The target is a DUF4442 domain-containing protein from Stramenopiles.

Target sequence: MSAVKPNRLLRFVNQVNNSSVLPASFKGPILSLAFNSNIKYAGTTGIAIRQWDESQVVVELKNRWRVQNHLQGIHATAMATLAESATGMCFGVHVPDSHLPVLKSMQVNFVKRAQGDLKAVAHITEEQKEQIRTTDKGAAVIQVQVTDENGNEPIHCQMEWAWTTKRRPAKPQSNTKSEKKEGGELEEERRAA

Starting minibinder sequence: EKELEKKIPLKIPKGDPGEVIKIALAYLAAFLLDDDDTEVTVKMHRDDDGNIYIKIEIYRYVN

The two are predicted to dock like this:
């Protein structure tokens, strides 16, 4: 037994969601801004976070060029990236601060062309949360569904995320002139969400 | 019914999987999804050393 302590990312997400000062219509944009300002994949512009909590993520991507065939091909890569982002956000809020999330494996089946705007819904089960909480390392397939504006599923995805101990040297060396690796660790922890 | 037409294996040592996956998917999806009889599956896994393995499977409906 123990009170489950949320990681720093989940605490931030909860503070925004539970704020009595912020109007509900501003919570999604604030989470989206925080997400977009801290991710390595700067090319993933236009993702809008509609819901982000401890169990589910809902994200959307607008298709501003949906009448052009060339842009339909580009949207195929956006669909996979959207699913990766949704599952990573859903998974990352449960990874202890001592660990890093990493995408261990991915399978994406492209089965039909997408029509219009895209929506991804990811969720994590209570069993998966318990597994992350009680084991030092492992992996879980995070459920995600991607739909287009007509409700069709243009892709089917399996996204397997792993949690593992941070990989930097744990033992101090006697040399004091080693280069320092700062900054990137904070970025990776925020992206783990 | 669909059958496997082609497999394209790729290995990327210690690469950034997100960037490489985006490039591979953009190239194949734009090229292959213009054909309604074709489905594409992209698989990726990461080993303990950080090497990225990508396999692209191309299926075509056979009638």
């Amino acid at each position: 037994m123990s009170a489950v302590k949320p990681n720093r990312l989940l605490r931030f997400v909860n503070q925004v969601n539970n704020s009595s000062v912020l109007p509900a219509s501003f919570k999604g944009p604030i989470l989206s801004l925080a997400f977009n300002s801290n991710i390595k994949y700067a090319g993933t512009t236009g993702i809008a976070i509609r819901q982000w909590d401890e169990s589910q993520v809902v994200v959307e991507l607008k298709n501003r060029w949906r009448v052009q065939n060339h842009l339909q091909g580009i949207h195929a890569t956006a669909m996979a990236t959207l699913a990766e982002s949704a599952t990573g956000m859903c998974f990352g809020v449960h990874v202890p601060d001592s660990h890093l999330p990493v995408l261990k494996s991915m399978q994406v089946n492209f089965v039909k062309r997408a029509q219009g705007d895209l929506k991804a819904v990811a969720h994590i089960t209570e069993e998966q949360k318990e597994q992350i909480r009680t084991t030092d390392k492992g992996a879980a397939v995070i459920q995600v569904q991607v739909t287009d504006e007509n409700g069709n599923e243009p892709i089917h995805c399996q996204m397997e995320w792993a949690w593992t101990t941070k990989r930097r040297p744990a033992k101090p060396q006697s040399n004091t002139k080693s280069e320092k690796k700062e900054g990137g660790e904070l970025e990776e922890e925020r992206r783990a969400a | 019914e669909k059958e496997l037409e082609k497999k394209i294996p790729l290995k990327i040592p210690k690469g950034d999987p997100g960037e490489v996956i985006k490039i591979a998917l953009a190239y194949l999806a734009a090229f292959l999804l213009d054909d309604d009889d074709t489905e594409v599956t992209v698989k990726m896994h990461r080993d303990d050393d950080g090497n990225i393995y990508i396999k692209i499977e191309i299926y075509r409906y056979v009638n």

All structures and effects described here are computed predictions, and none has been confirmed by experiment.

The first mutant carries two binder swaps, L33→D and M44→D. In the starting design, the initial template, helical L33 rests against target F110 and hydrogen-bonds through its backbone to target R113. M44, on the binder's second strand, contacts target L103 and M106 and pairs with the latter's backbone. In this mutant, the binder's predicted hold on the target is far weaker. No reliable bound arrangement emerges, plausibly because charged aspartates are costly to bury against nonpolar side chains. Neither swap is kept.

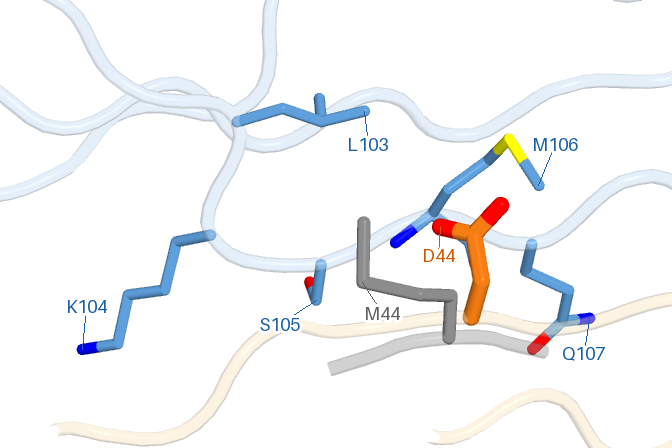
M44→D overlaid on the template's pose near target L103 to Q107, with the old side chain gray, the new one orange and target residues blue. Dashes in these pictures mark polar contacts in a single prediction; the text follows the consensus of the predictions, so the two can differ.

The swaps V40→F and V42→Q alter the same binder strand, where the valines form backbone hydrogen bonds with target F110 and V108, respectively. This mutant is predicted to bind the target worse, and the template stands. Its placement is too uncertain to assign contacts. Valine favors an extended backbone, so a bulky ring or a polar amide in its place may unsettle the strand pairing.

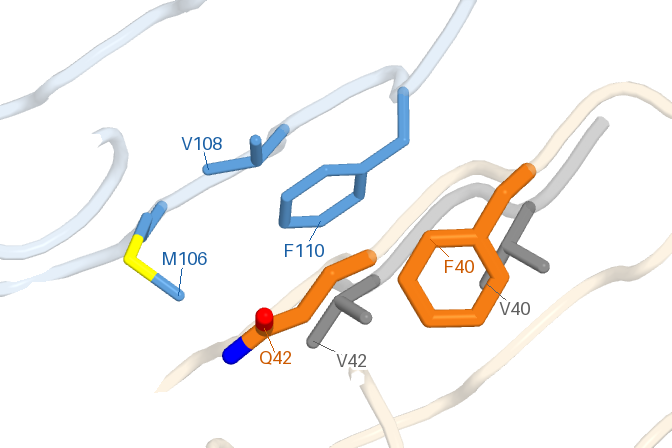
V40→F and V42→Q overlaid on the template's pose, beside target M106, V108 and F110.

The next mutant combines L25→V, at a helix position lying against target T77, with D35→E, at a loop position that grazes target R113. The pair is likely neutral and is not retained. V25 meets target A76 as well as T77, while E35 has no lasting partner, suggesting that a smaller nonpolar side chain suffices at position 25.

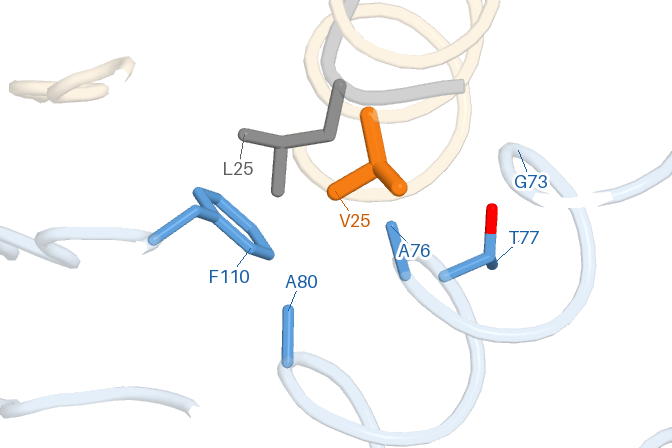
L25→V among target G73, A76, T77, A80 and F110.

With A26→G and K43→R, the binder gives up a helical alanine that brushes target T77 and a strand lysine lying along target Q107. Predicted recognition of the target is essentially unchanged, and the template stays. Glycine loses the marginal contact, whereas arginine keeps the packing and adds a hydrogen bond to Q107. That bond may be worth little, or glycine's helix-loosening tendency may offset it.

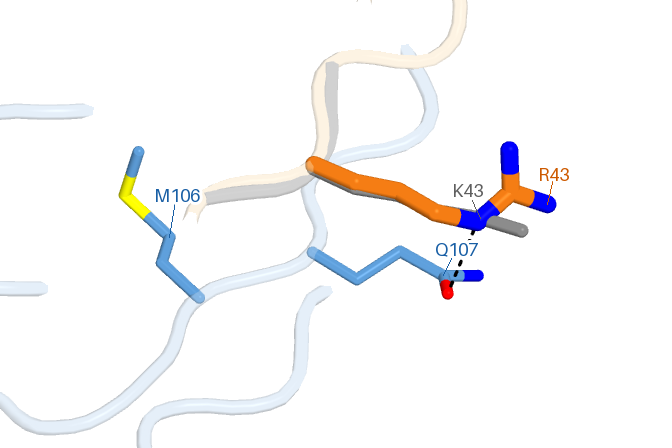
K43→R beside target M106 and Q107.

T41→A and R46→Y both fall on the binder's second strand. T41 touches target Q107 and hydrogen-bonds to N109, while R46 contacts target V102 and pairs with the backbone of K104. The expectation is that these swaps weaken binding, and both are dropped. The mutant has no dependable pose, so the cause could be alanine's loss of contacts, a poor fit of the rigid tyrosine, or both.

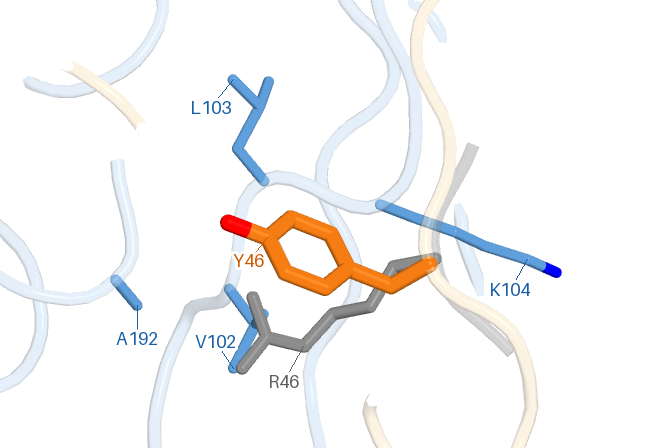
R46→Y with target V102, L103, K104 and A192.

In the binder's helix, P17→F replaces a proline with no consistent target contact, and A30→D an alanine that sits against target G73. Together they likely favor complex formation, and this mutant becomes the template. The binder shifts, leaving D30 without a stable contact and setting F17 against target E84, L103 and M106. Burial of the ring against the two nonpolar residues is a plausible source of the gain, although the swaps are not separated.

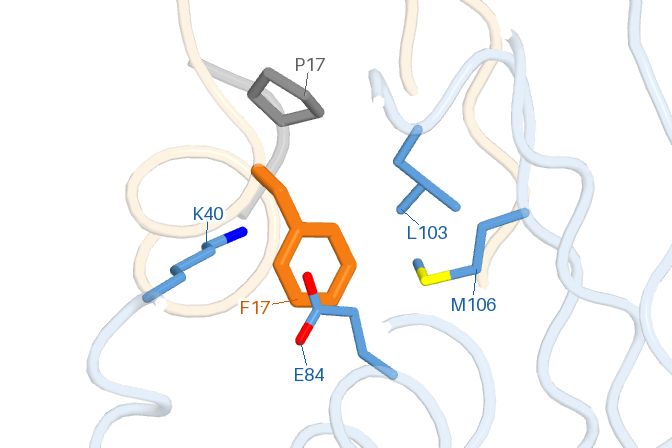
P17→F near target K40, E84, L103 and M106.

On this template, I21→M changes a helix residue touching target T77, and T41→V removes the strand hydroxyl from a residue that contacts target Q107 and hydrogen-bonds to N109. The binder's modelled hold on the target is stronger, and both swaps carry forward. M21 reaches target A80 as well as T77, and V41 lies against both Q107 and N109. Binder L25 also gains contact with target I74, and binder E39 a hydrogen bond to target N109. Methionine's reach and valine's preference for strands may both contribute.

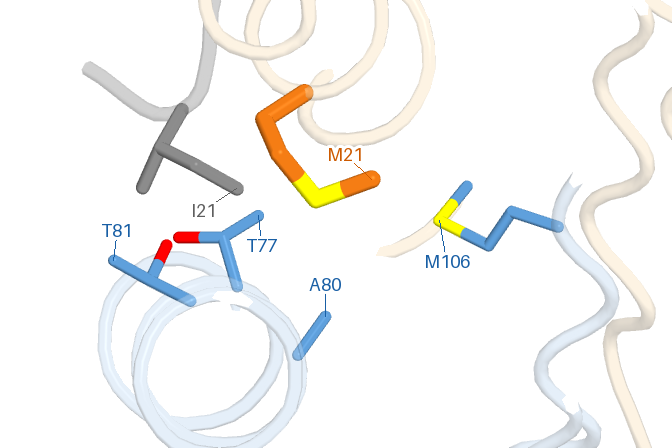
I21→M beside target T77, A80, T81 and M106.

The following mutant pairs F17→P with L25→D. In the template, F17 nestles among target A80, T81, E84, L103 and M106, and L25 covers target G73, I74 and T77. The computed result is poorer binding, so the template is retained. P17 keeps none of the ring's contacts, while D25 stays against G73 and hydrogen-bonds to T77 and the I74 backbone. These polar bonds apparently cannot make up for the lost packing.

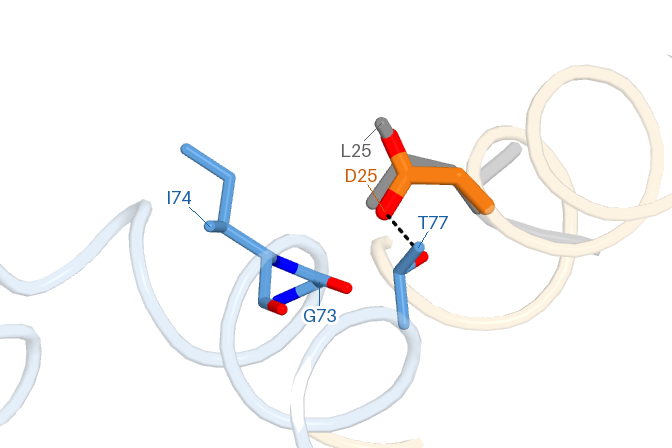
L25→D facing target G73, I74 and T77.

K14→V changes a binder loop residue with no regular target partner, and L25→F enlarges the leucine lying over target G73, I74 and T77. The combination is likely a major setback and is discarded. V14 remains unengaged, F25 touches only G73, and the pose moves: binder M21 gains target M106, but binder L28 loses target F110. The ring may be too bulky for this site, displacing the helix.

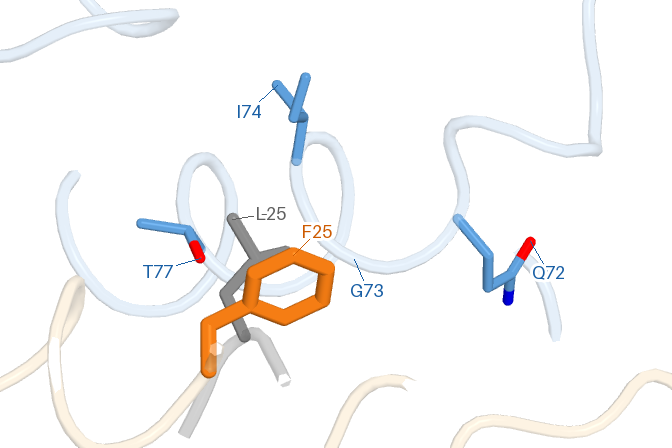
L25→F near target Q72, G73, I74 and T77, with the template overlaid on the mutant's pose.

Back on the binder strand, V41→I extends a side chain resting on target Q107 and N109, and H45→R replaces one that skims target K104 and S105. Modelled recognition of the target is about the same, and neither swap is adopted. Each new residue keeps its predecessor's partners, although binder F17 loses contact with target L103. Isoleucine branches as valine does, which probably makes the two nearly interchangeable here.

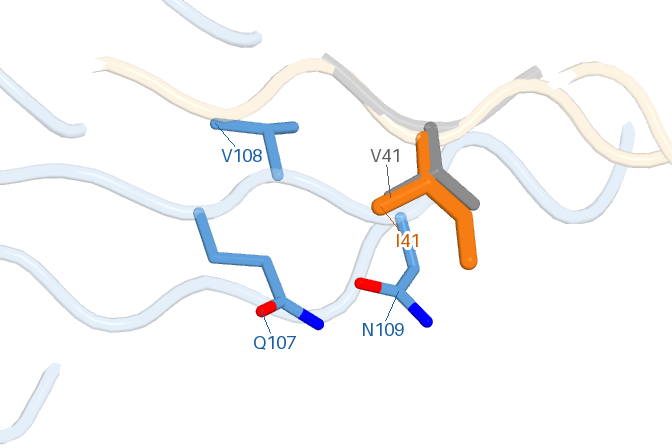
V41→I alongside target Q107, V108 and N109.

E5→L lies on the binder's first strand, where the glutamate has no persistent target contact, and accompanies L25→E, again opposite target G73, I74 and T77. These swaps are expected to strengthen binding, and they define the new template. L5 remains unengaged and E25 keeps the leucine's partners, so the contacts do not explain the gain. Glutamate's methylene groups may preserve packing that the shorter aspartate cannot.

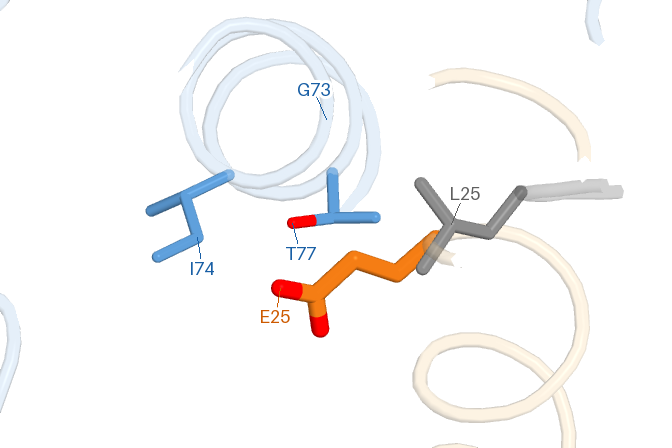
L25→E facing target G73, I74 and T77.

Near the end of the binder's helix, L32→Y replaces a residue lacking any steady target partner, and D34→A one that only brushes target Q72 and R113. The pair likely promotes complex formation, and both swaps join the template. Y32 fits against target A76, M79, F110, K112 and R113 and hydrogen-bonds to the K112 backbone, while A34 merely grazes R113. Tyrosine's combination of a broad ring and a polar tip appears to suit this site, though a contribution from alanine, which favors helices, cannot be excluded.

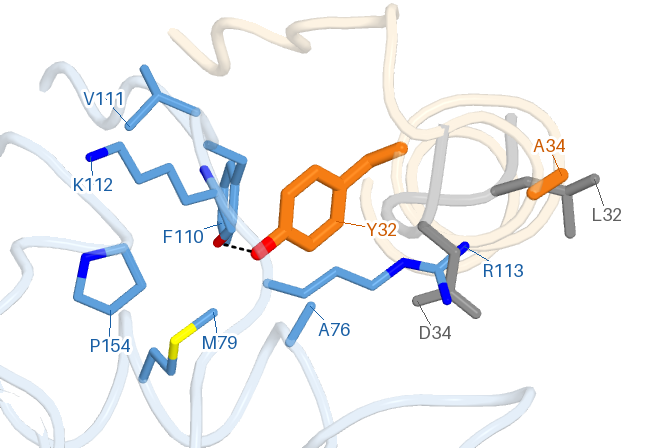
L32→Y and D34→A with target A76, M79, F110 to R113 and P154.

D35→N neutralizes a binder loop residue in glancing contact with target R113, and K43→E reverses the charge of the strand residue lying along target Q107. The binder's computed hold on the target is practically unchanged, and the template remains. Both contacts persist, although binder M44 no longer touches target S105. Since lysine, arginine and glutamate all pack against the neutral Q107, charge seems to matter little at position 43.

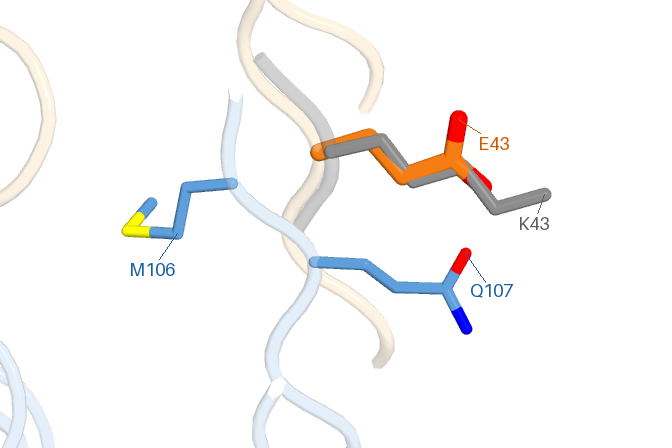
K43→E beside target M106 and Q107.

Y32→Q removes the ring seated among target A76, M79, F110, K112 and R113, while E39→Y replaces a strand residue that hydrogen-bonds to target N109 and touches V111. Predicted recognition of the target is poorer, and the swaps are set aside. Q32 instead meets target Q72 and bonds through its backbone to R113, and Y39 keeps only V111. Binder L33 also loses target Q72, and binder D36 its salt bridge to target R113. The vacated aromatic site and the broken polar links could each account for the decline.

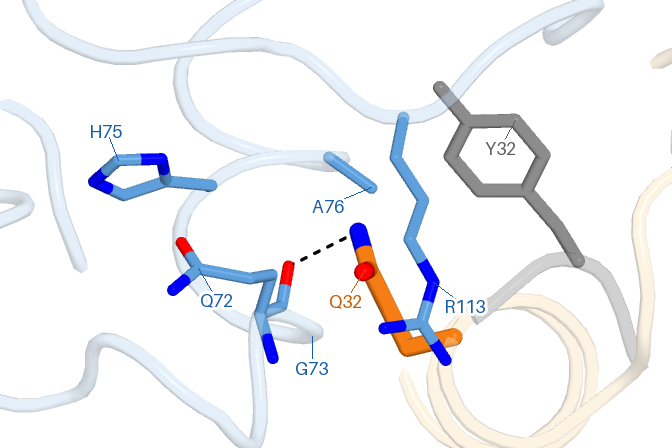
Y32→Q near target Q72, G73, H75, A76 and R113, with the template overlaid on the mutant's pose.

F17→R puts a charge where the binder's ring contacts target A80, T81, E84, L103 and M106. Its companion, V42→L, lengthens a strand residue that pairs with target V108 and touches F110. This mutant is predicted to bind far worse and is not kept. R17 forms a salt bridge with E84 but abandons the other partners, while L42 keeps valine's contacts and adds target M106. Binder V40 gains target F110, but binder Y32 loses target A76 and M79, and binder L33 loses target Q72. A salt bridge is probably a poor exchange for the buried ring, and the larger leucine may also disturb the helix's seating.

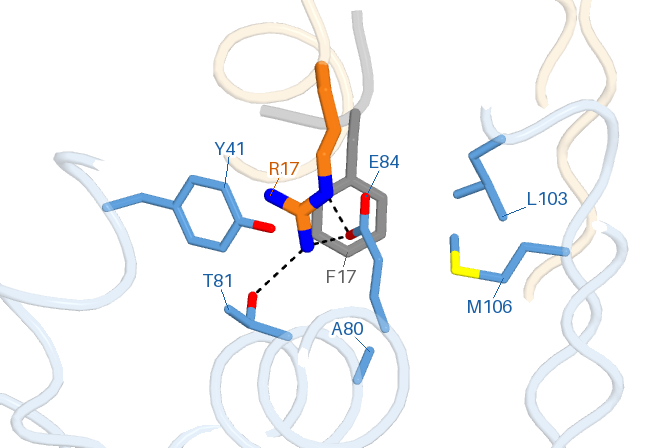
F17→R among target Y41, A80, T81, E84, L103 and M106.

The best design overall carries E5→L, P17→F, I21→M, L25→E, A30→D, L32→Y, D34→A and T41→V. It has a confidently modelled interface and is predicted to bind far better than the starting design.

Final sequence: EKELLKKIPLKIPKGDFGEVMKIAEAYLADFYLADDDTEVVVKMHRDDDGNIYIKIEIYRYVN

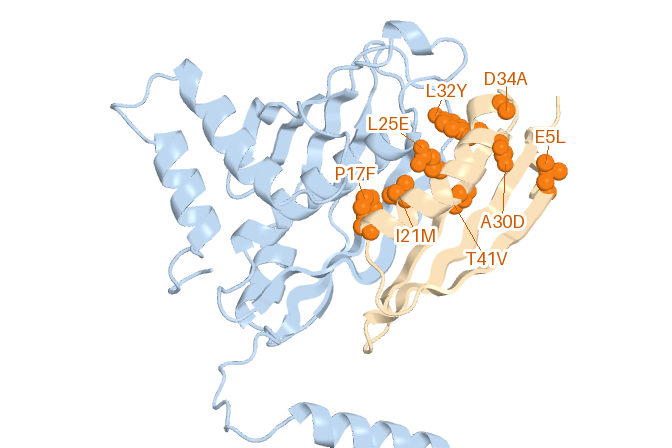
The final complex, with the target pale blue, the binder pale orange and side chains that differ from the start shown as orange spheres.

For this target, the predictions favor a binder that pairs a strand with the target's own and lays a helix alongside. Binder positions 40, 42, 44 and 46 make backbone hydrogen bonds with target F110, V108, M106 and K104. The favored strand has compact, branched side chains at 40 to 42, methionine at 44 and arginine at 46. On the helix, the predictions favor phenylalanine at 17 against target L103 and M106, methionine at 21 over target T77 and A80, and tyrosine at 32 among target A76, M79 and F110. Acidic binder residues D36 and E39 add polar links to target R113 and N109.

Binder positions 35, 43 and 45 tolerate the polar swaps tried, and position 25 accepts leucine, valine or glutamate. Because the swaps come in pairs, individual liabilities remain inferences, but the predictions argue against removing either aromatic anchor, placing aspartate at 33 and 44, enlarging the valines at 40 and 42, or crowding position 25 with a ring. They also suggest that a new hydrogen bond or salt bridge is not worth the loss of broad nonpolar packing.